The target is a U-box domain-containing protein from a eukaryote, and the sequence used here may be just one domain of it.

Target sequence: EPPDDFFCPITTEVMSEPVMAADGQSYERSAIERWLATKSTSPLTGEALENTGLFPNYSLRRMIRQWQE

The site is made largely of loops. It takes in the target's acidic N-terminal end (E1, D4 and D5), a mostly nonpolar stretch from F7 to T12, and the loop from P43 to G46. A helix adds R34, W35 and T38, with K39 just beyond it.

The binder is a nanobody that starts as: EVQLVESGGGLVQAGGSLRLFCAASGFEGRIRNVAWLRQAPGKRREWVADIRIGDITFYADSVKDRFTISRDNAKNTVSLQMNSLKPEDTAIYFCARVKDLYLLANGDDEEGIDYWGQGTQVTVSS

This is the structural model for those sequences.
Amino acid sequence: EPPDDFFCPITTEVMSEPVMAADGQSYERSAIERWLATKSTSPLTGEALENTGLFPNYSLRRMIRQWQE
Amino acid sequence: EVQLVESGGGLVQAGGSLRLFCAASGFEGRIRNVAWLRQAPGKRREWVADIRIGDITFYADSVKDRFTISRDNAKNTVSLQMNSLKPEDTAIYFCARVKDLYLLANGDDEEGIDYWGQGTQVTVSS
Repeated sequence: EPPDDFFCPITTEVMSEPVMAADGQSYERSAIERWLATKSTSPLTGEALENTGLFPNYSLRRMIRQWQE
Repeated sequence: EVQLVESGGGLVQAGGSLRLFCAASGFEGRIRNVAWLRQAPGKRREWVADIRIGDITFYADSVKDRFTISRDNAKNTVSLQMNSLKPEDTAIYFCARVKDLYLLANGDDEEGIDYWGQGTQVTVSS
């Protein structure tokens, strides 16, 4: 029922702490941190990531929280 | 009573085609990460293909360009179109819900998958 954009591609659960990776996609922070500890590829495309930086996605977090209210 | 039910298996001559279906019922919401795996007699179960959020698809090298996974979100079904079938494609094919893509990517299908179908037999005769 929630939009697909609210679900982490790795865990398939609604994200509580969405962060954006170098592939432009958002993931649950703990899930993508675990992924990047041993891998350097996008979980969605399989292509190499340019870097391992993660940036909080505050607008998505807000939208998710509003949906849950 | 959560279920994944495979159908569409059967006997086909080499070079032929089959389309497998996986119907999901009893789940809360749509299944978002779905994989097909197969197990040939005397062999370990192997990942074949999966479809992820955003309809992104991945294939094992052995089936790439011959198999196509797709889904119908309205019916909560996933299908596997199998073309140019070979005798080595003979196996029981399982539909599975992926709960953790990291574990599946590491080959840990027991921990990365939380629901399995009962499987459908595909037999490709030479």

Residues are numbered sequentially along each chain, without an antibody numbering scheme. All three of the nanobody's binding loops, CDR1, CDR2 and CDR3, meet the target. Every structure and every effect on binding described here is a computed prediction, not a measurement. Each trial makes one or more swaps in the parent, the best design so far, and is judged against it.

## Trial 1: R32L+D100Q

Does the R32L+D100Q variant gain or lose affinity compared with the parent? It is predicted to lose a great deal, and it is dropped.

In the parent, R32 in CDR1 forms a salt bridge with target D4 and rests against target F7, while D100 in CDR3 pairs with target R34. With both made neutral, the binder can no longer be placed reliably. Lost charge pairing is a likely cause, though the blame cannot be divided between the swaps.

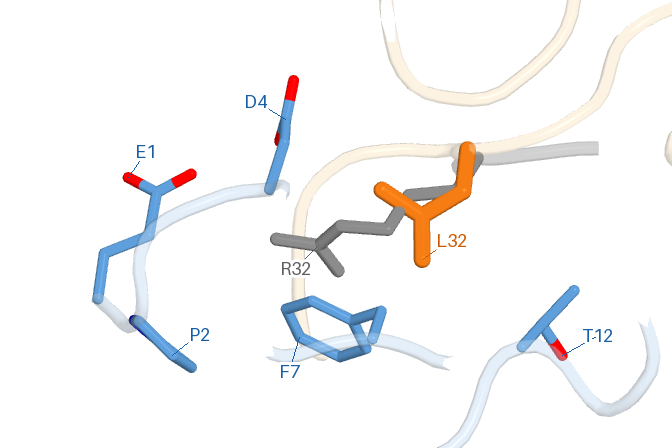
R32L is shown with the old side chain in gray, the new one in orange, and target E1, P2, D4, F7 and T12 in blue. Here and below, any dashes link polar atoms that lie close in one sampled model; the discussion ignores those that don't recur across predictions.

## Trial 2: Y102R

What does Y102R do to binding? It severely impairs predicted binding, so the tyrosine stays.

This CDR3 residue lies against target R34, W35 and K39 and hydrogen-bonds to target T38. With arginine there, no trustworthy bound arrangement emerges. A positive charge is probably unwelcome between the target's own arginine and lysine.

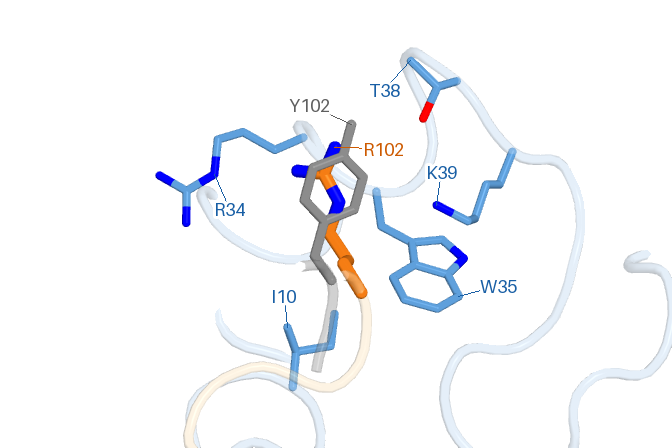
Y102R is shown with target I10, R34, W35, T38 and K39.

## Trial 3: R52Q

Is R52Q an upgrade over the parent? No, it is a predicted downgrade, and R52 is kept.

In CDR2, R52 donates a hydrogen bond to the backbone of target P43. The shorter glutamine only grazes target P9, P43 and L44, which suggests that arginine's reach matters. Binder K99 gains a backbone hydrogen bond to target T12, and binder L101 settles against target W35 and P43, but these do not make up the loss.

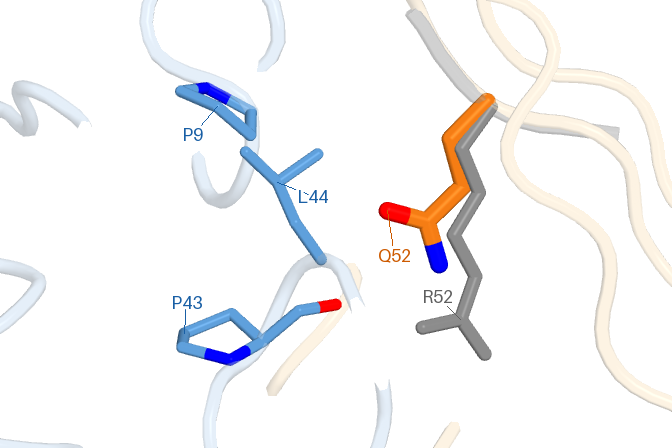
R52Q is shown beside target P9, P43 and L44.

## Trial 4: Y102L

Does Y102L damage the interface? No, binding is expected to hold, though with no gain the parent stands.

Leucine keeps this CDR3 position in contact with target R34, W35 and K39 but gives up the hydrogen bond to T38. The main need seems to be nonpolar bulk, which suits tryptophan and the hydrocarbon stems of arginine and lysine.

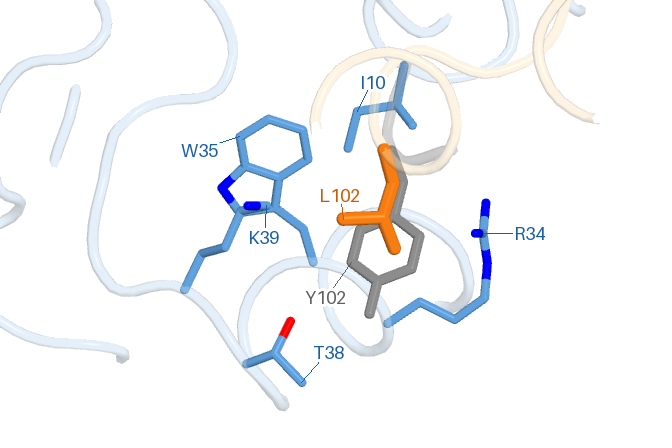
Y102L is shown among target I10, R34, W35, T38 and K39.

## Trial 5: G54Y

Does G54Y sacrifice binding strength? No, predicted strength improves, and this variant becomes the parent.

Glycine at this CDR2 position has no side chain and makes no lasting contact. Tyrosine lies against target D4 and L44 and forms a hydrogen bond with target D5. The gain plausibly comes from filling unused space with a ring that is comfortable beside both nonpolar and acidic neighbours.

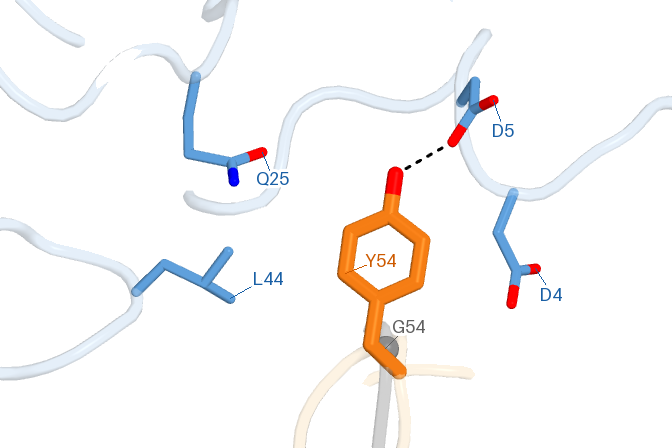
G54Y is shown with target D4, D5, Q25 and L44.

## Trial 6: E110D

Would E110D tighten or loosen the grip on the target? Neither, according to the prediction, so E110 remains.

The swap shortens a CDR3 side chain while keeping its negative charge. Neither version engages the target consistently, so there is little for it to alter.

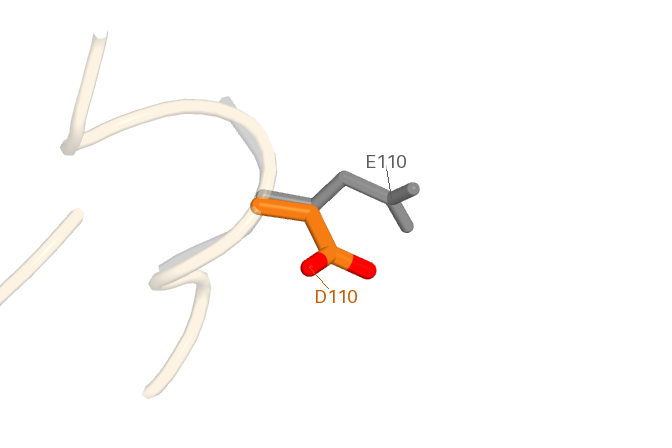
E110D is shown with no target residue close enough to draw.

## Trial 7: Y54F+D100N

Does the Y54F+D100N variant gain or lose affinity? It loses predicted affinity and is set aside.

In CDR2, F54 still contacts target D4, D5 and L44 but cannot hydrogen-bond to D5. In CDR3, N100 loses the salt bridge to target R34 and merely brushes target I10. Hydrogen bonds from binder N33 to target P9 and from binder Y102 to target T38 also vanish.

New contacts from binder R32, K99 and L101, to target P2, T12 and P43 respectively, do not compensate. The lost salt bridge is a reasonable suspect, but either swap could be responsible.

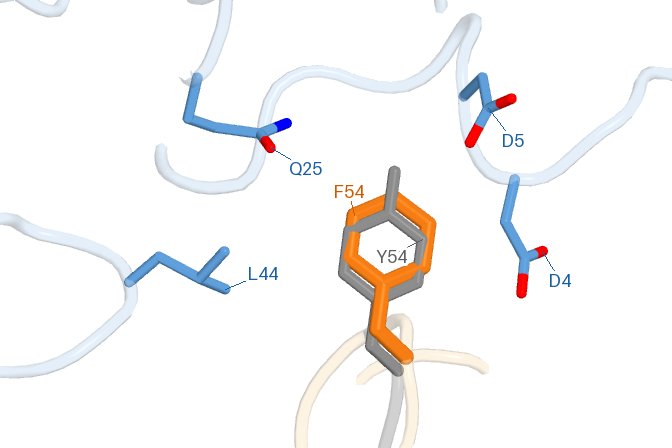
Y54F is shown with target D4, D5, Q25 and L44.

## Trial 8: Y54H+F58R

What does Y54H+F58R do to binding? It leaves modelled binding about the same and is not adopted.

Both CDR2 positions lose contacts. H54 rests only on target D5, without the hydrogen bond, and R58 meets only T45 where phenylalanine covered target L44, T45 and G46. Meanwhile binder R52 gains packing against target L44 and a hydrogen bond to its backbone, which may offset the losses.

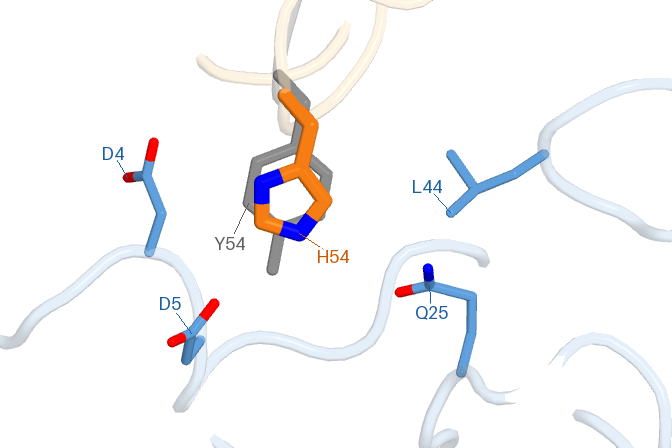
Y54H is shown near target D4, D5, Q25 and L44.

## Trial 9: G29H+I53L

Is G29H+I53L an upgrade for binding? Yes, it is a predicted upgrade, and both swaps pass into the parent.

In CDR1, G29 hardly reaches target E1, whereas histidine leans on target P2 and F7. In CDR2, I53 contacts target P9, and the differently branched leucine extends that to D4 and F7. Binder R32 also gains a hydrogen bond to the backbone of target P2. Better coverage around target F7 may explain the gain, though neither swap can be credited alone.

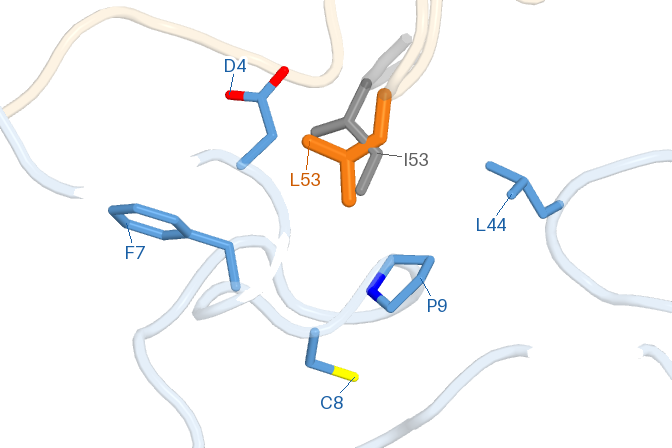
I53L is shown with target D4, F7, C8, P9 and L44.

## Trial 10: I56V

Does I56V harm the interface? No, binding is predicted to hold, and the parent keeps I56.

Valine is a carbon smaller than isoleucine, yet at this CDR2 position it still reaches target L44. That nonpolar contact apparently survives a little trimming.

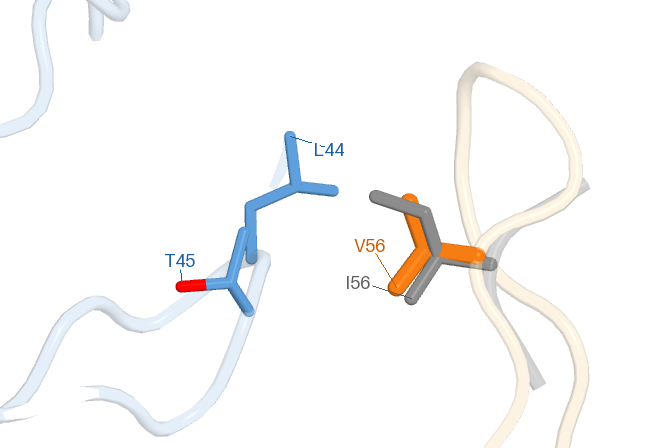
I56V is shown beside target L44 and T45.

## Trial 11: E28K

Does E28K sacrifice binding strength? No, computed strength is preserved, though the swap is not kept.

Reversing this CDR1 charge might seem useful near the target's acidic end. However, glutamate and lysine alike only skim target E1, probably too loosely for charge to count.

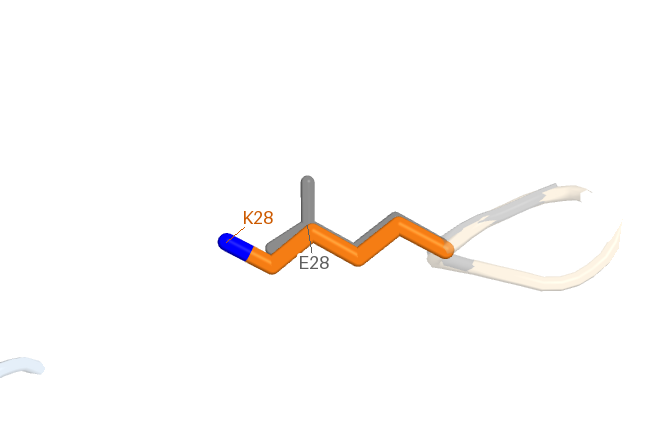
E28K is shown with no target residue near enough to include.

## Trial 12: G112A

Would G112A tighten or loosen the grip? It is predicted to tighten it, and A112 joins the parent.

Neither residue at this CDR3 position makes a persistent contact with the target, so contacts do not explain the result. Alanine restricts the backbone more than glycine and might steady the loop, but that is conjecture.

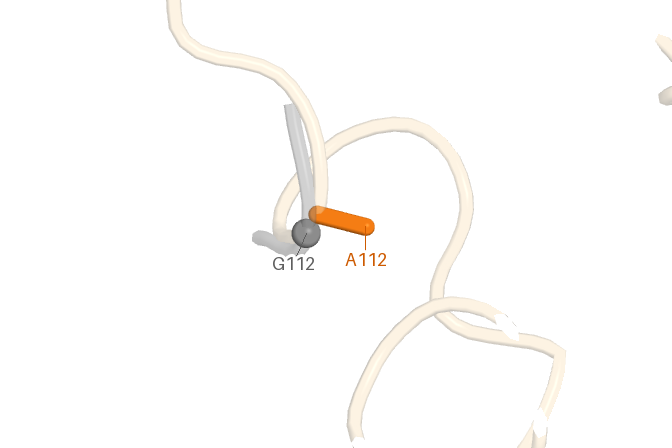
G112A is shown with no target residue within drawing range.

## Trial 13: I56V

With A112 in place, does the I56V variant gain or lose affinity? Neither; predicted affinity is conserved, and isoleucine stays.

In this parent, I56 touches target T45 as well as L44. Valine keeps only the L44 contact, which suggests that reaching T45 from here adds little.

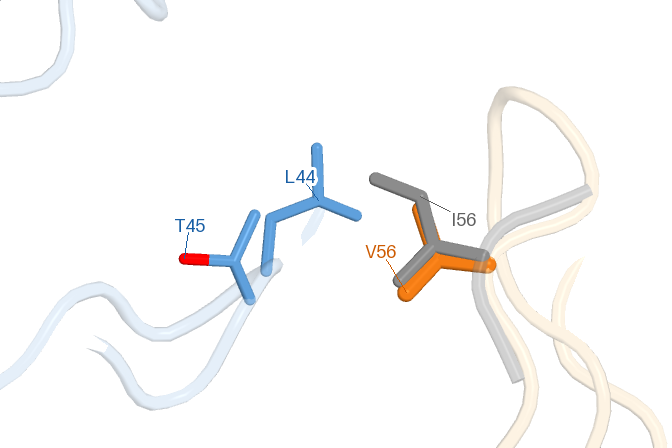
I56V is shown with target L44 and T45.

## Trial 14: L103D+E110D

What does L103D+E110D do to binding? It leaves predicted binding essentially unchanged, so neither swap is carried forward.

Both sit in CDR3. L103 has no regular partner on the target, while D103 forms a salt bridge with target R34. Binder position 110 stays out of contact. The new bridge may add little because binder D100 already pairs with the same arginine.

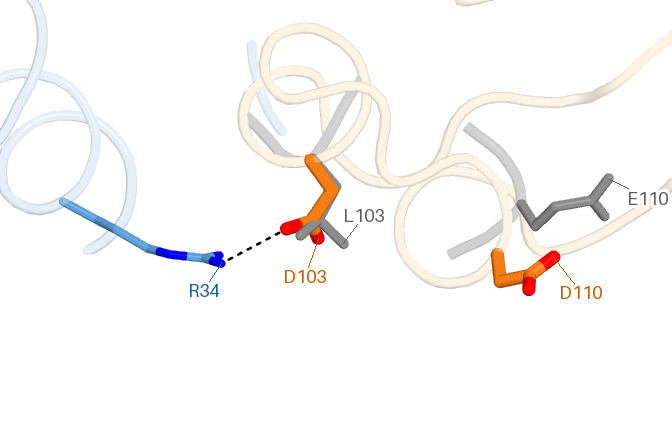
L103D+E110D is shown with target R34.

## Trial 15: Y54V

Is Y54V an upgrade over the parent? No, it is a computed downgrade, and Y54 is retained.

Valine loses the tyrosine's contact with target D4 and its hydrogen bond to D5, and it scarcely reaches L44. Like the original glycine, it seems too short to span the gap between CDR2 and the target.

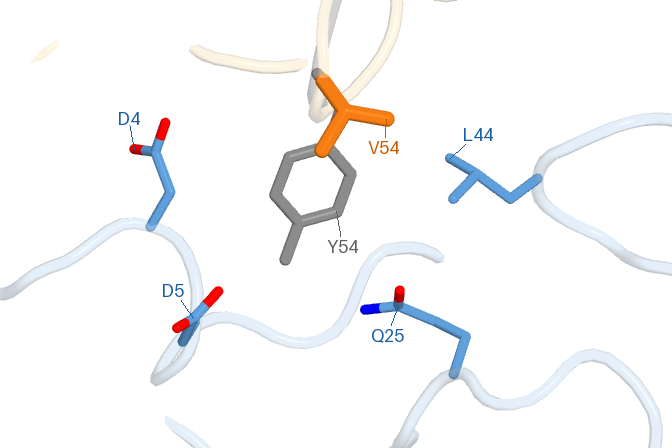
Y54V is shown with target D4, D5, Q25 and L44.

## Trial 16: L103D

Does L103D alone damage the interface? No, binding is expected to hold, and the parent is unchanged.

The aspartate again turns an unengaged CDR3 position into a salt-bridge partner for target R34, so E110D does not appear to have been hiding a gain. Surface charge pairs often repay little more than the cost of displacing their water.

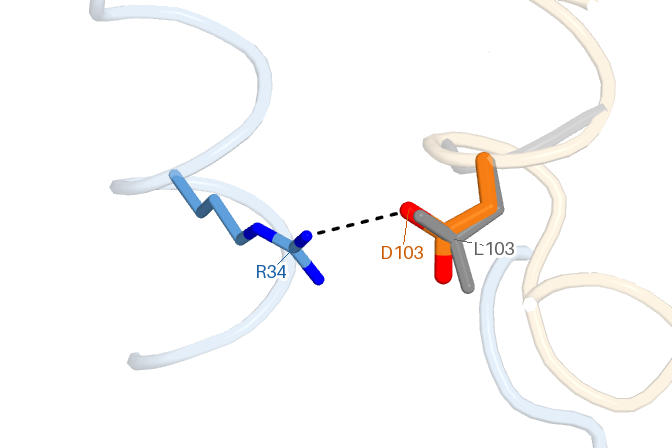
L103D is shown beside target R34.

## Trial 17: A105V

Does A105V cost binding strength? No, modelled strength is preserved, and the parent keeps alanine.

A105 in CDR3 sits against target W35, and the larger valine reaches target K39 too. There seems to be room for the added bulk but little reward for it.

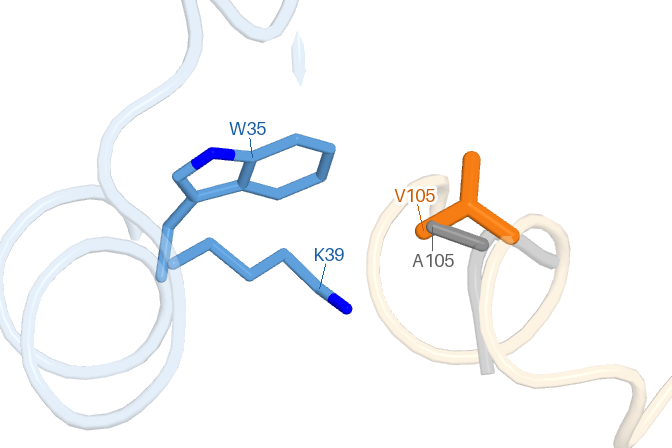
A105V is shown with target W35 and K39.

## Trial 18: E28K

Would E28K tighten or loosen the grip of the current parent? Neither is predicted, so E28 stays.

Both side chains again make only glancing contact from CDR1 with target E1. Binder Y54 loses its contact with target D4 in this variant, with no evident cost overall.

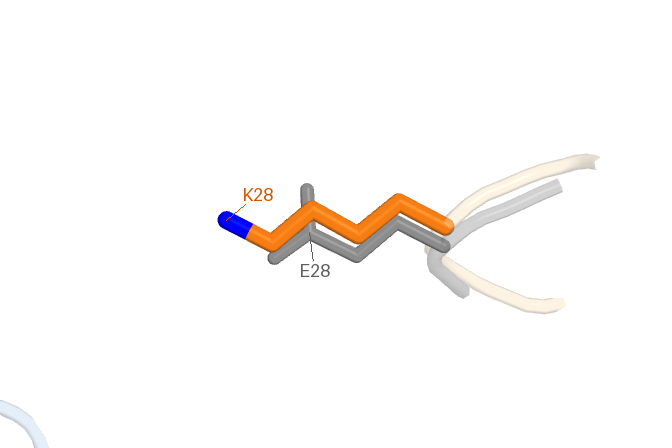
E28K is shown without target residues, as none is close enough to draw.

## Trial 19: Y102F

Does the Y102F variant gain or lose affinity? Neither; computed affinity is conserved, and tyrosine remains.

Phenylalanine keeps the CDR3 ring against target R34, W35 and K39 but lacks the hydroxyl that bonds to T38. As with leucine, that hydrogen bond looks dispensable as long as the packing survives.

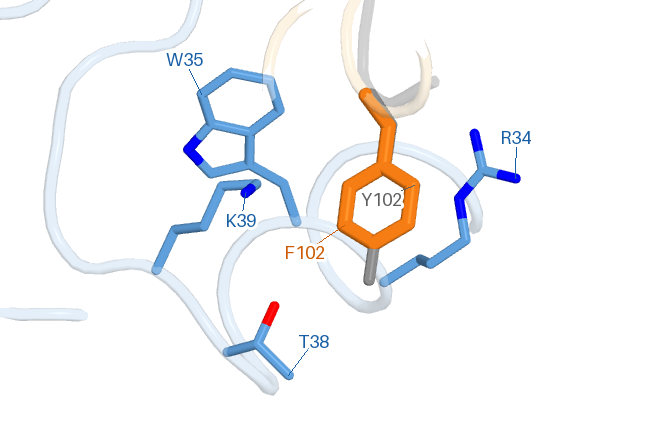
Y102F is shown with target R34, W35, T38 and K39.

## What this target wants from a binder

The best design carries G29H+I53L+G54Y+G112A. It is predicted to bind far better than the starting nanobody, and its interface is modelled with confidence.

Final sequence: EVQLVESGGGLVQAGGSLRLFCAASGFEHRIRNVAWLRQAPGKRREWVADIRLYDITFYADSVKDRFTISRDNAKNTVSLQMNSLKPEDTAIYFCARVKDLYLLANGDDEEAIDYWGQGTQVTVSS

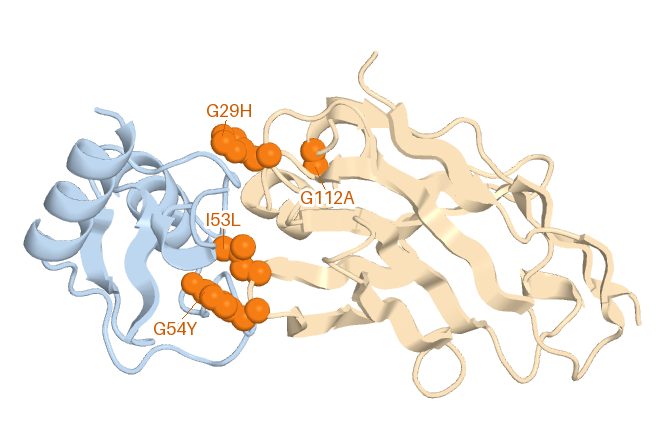
The whole final complex is shown with the target in pale blue, the binder in pale orange, and the side chains that differ from the start as orange spheres.

Along the target's N-terminal stretch, the predictions favor side chains that cover P2, F7 and P9, as binder H29 and L53 do together. At binder position 54 they favor tyrosine, which spans target D4, D5 and L44, over the smaller glycine or valine. Other rings there are tested only alongside a second swap.

At the target's P43 to G46 loop, they favor arginine over glutamine at binder position 52, with a nonpolar neighbour such as isoleucine or valine at 56. Against the target's R34, W35 and K39, binder position 102 does best with uncharged bulk: tyrosine, phenylalanine and leucine all serve, while arginine is one to avoid.

The predictions also favor keeping binder R32 and D100 opposite target D4 and R34, although that evidence comes from paired swaps. Binder N33, L101 and N106 hydrogen-bond to target P9, I10 and K39 respectively, but their importance is untested. Away from the contacts, alanine is preferred to glycine at binder position 112. Reversing the charge at binder position 28, adding a salt bridge from 103 or enlarging 105 to valine brings no predicted gain.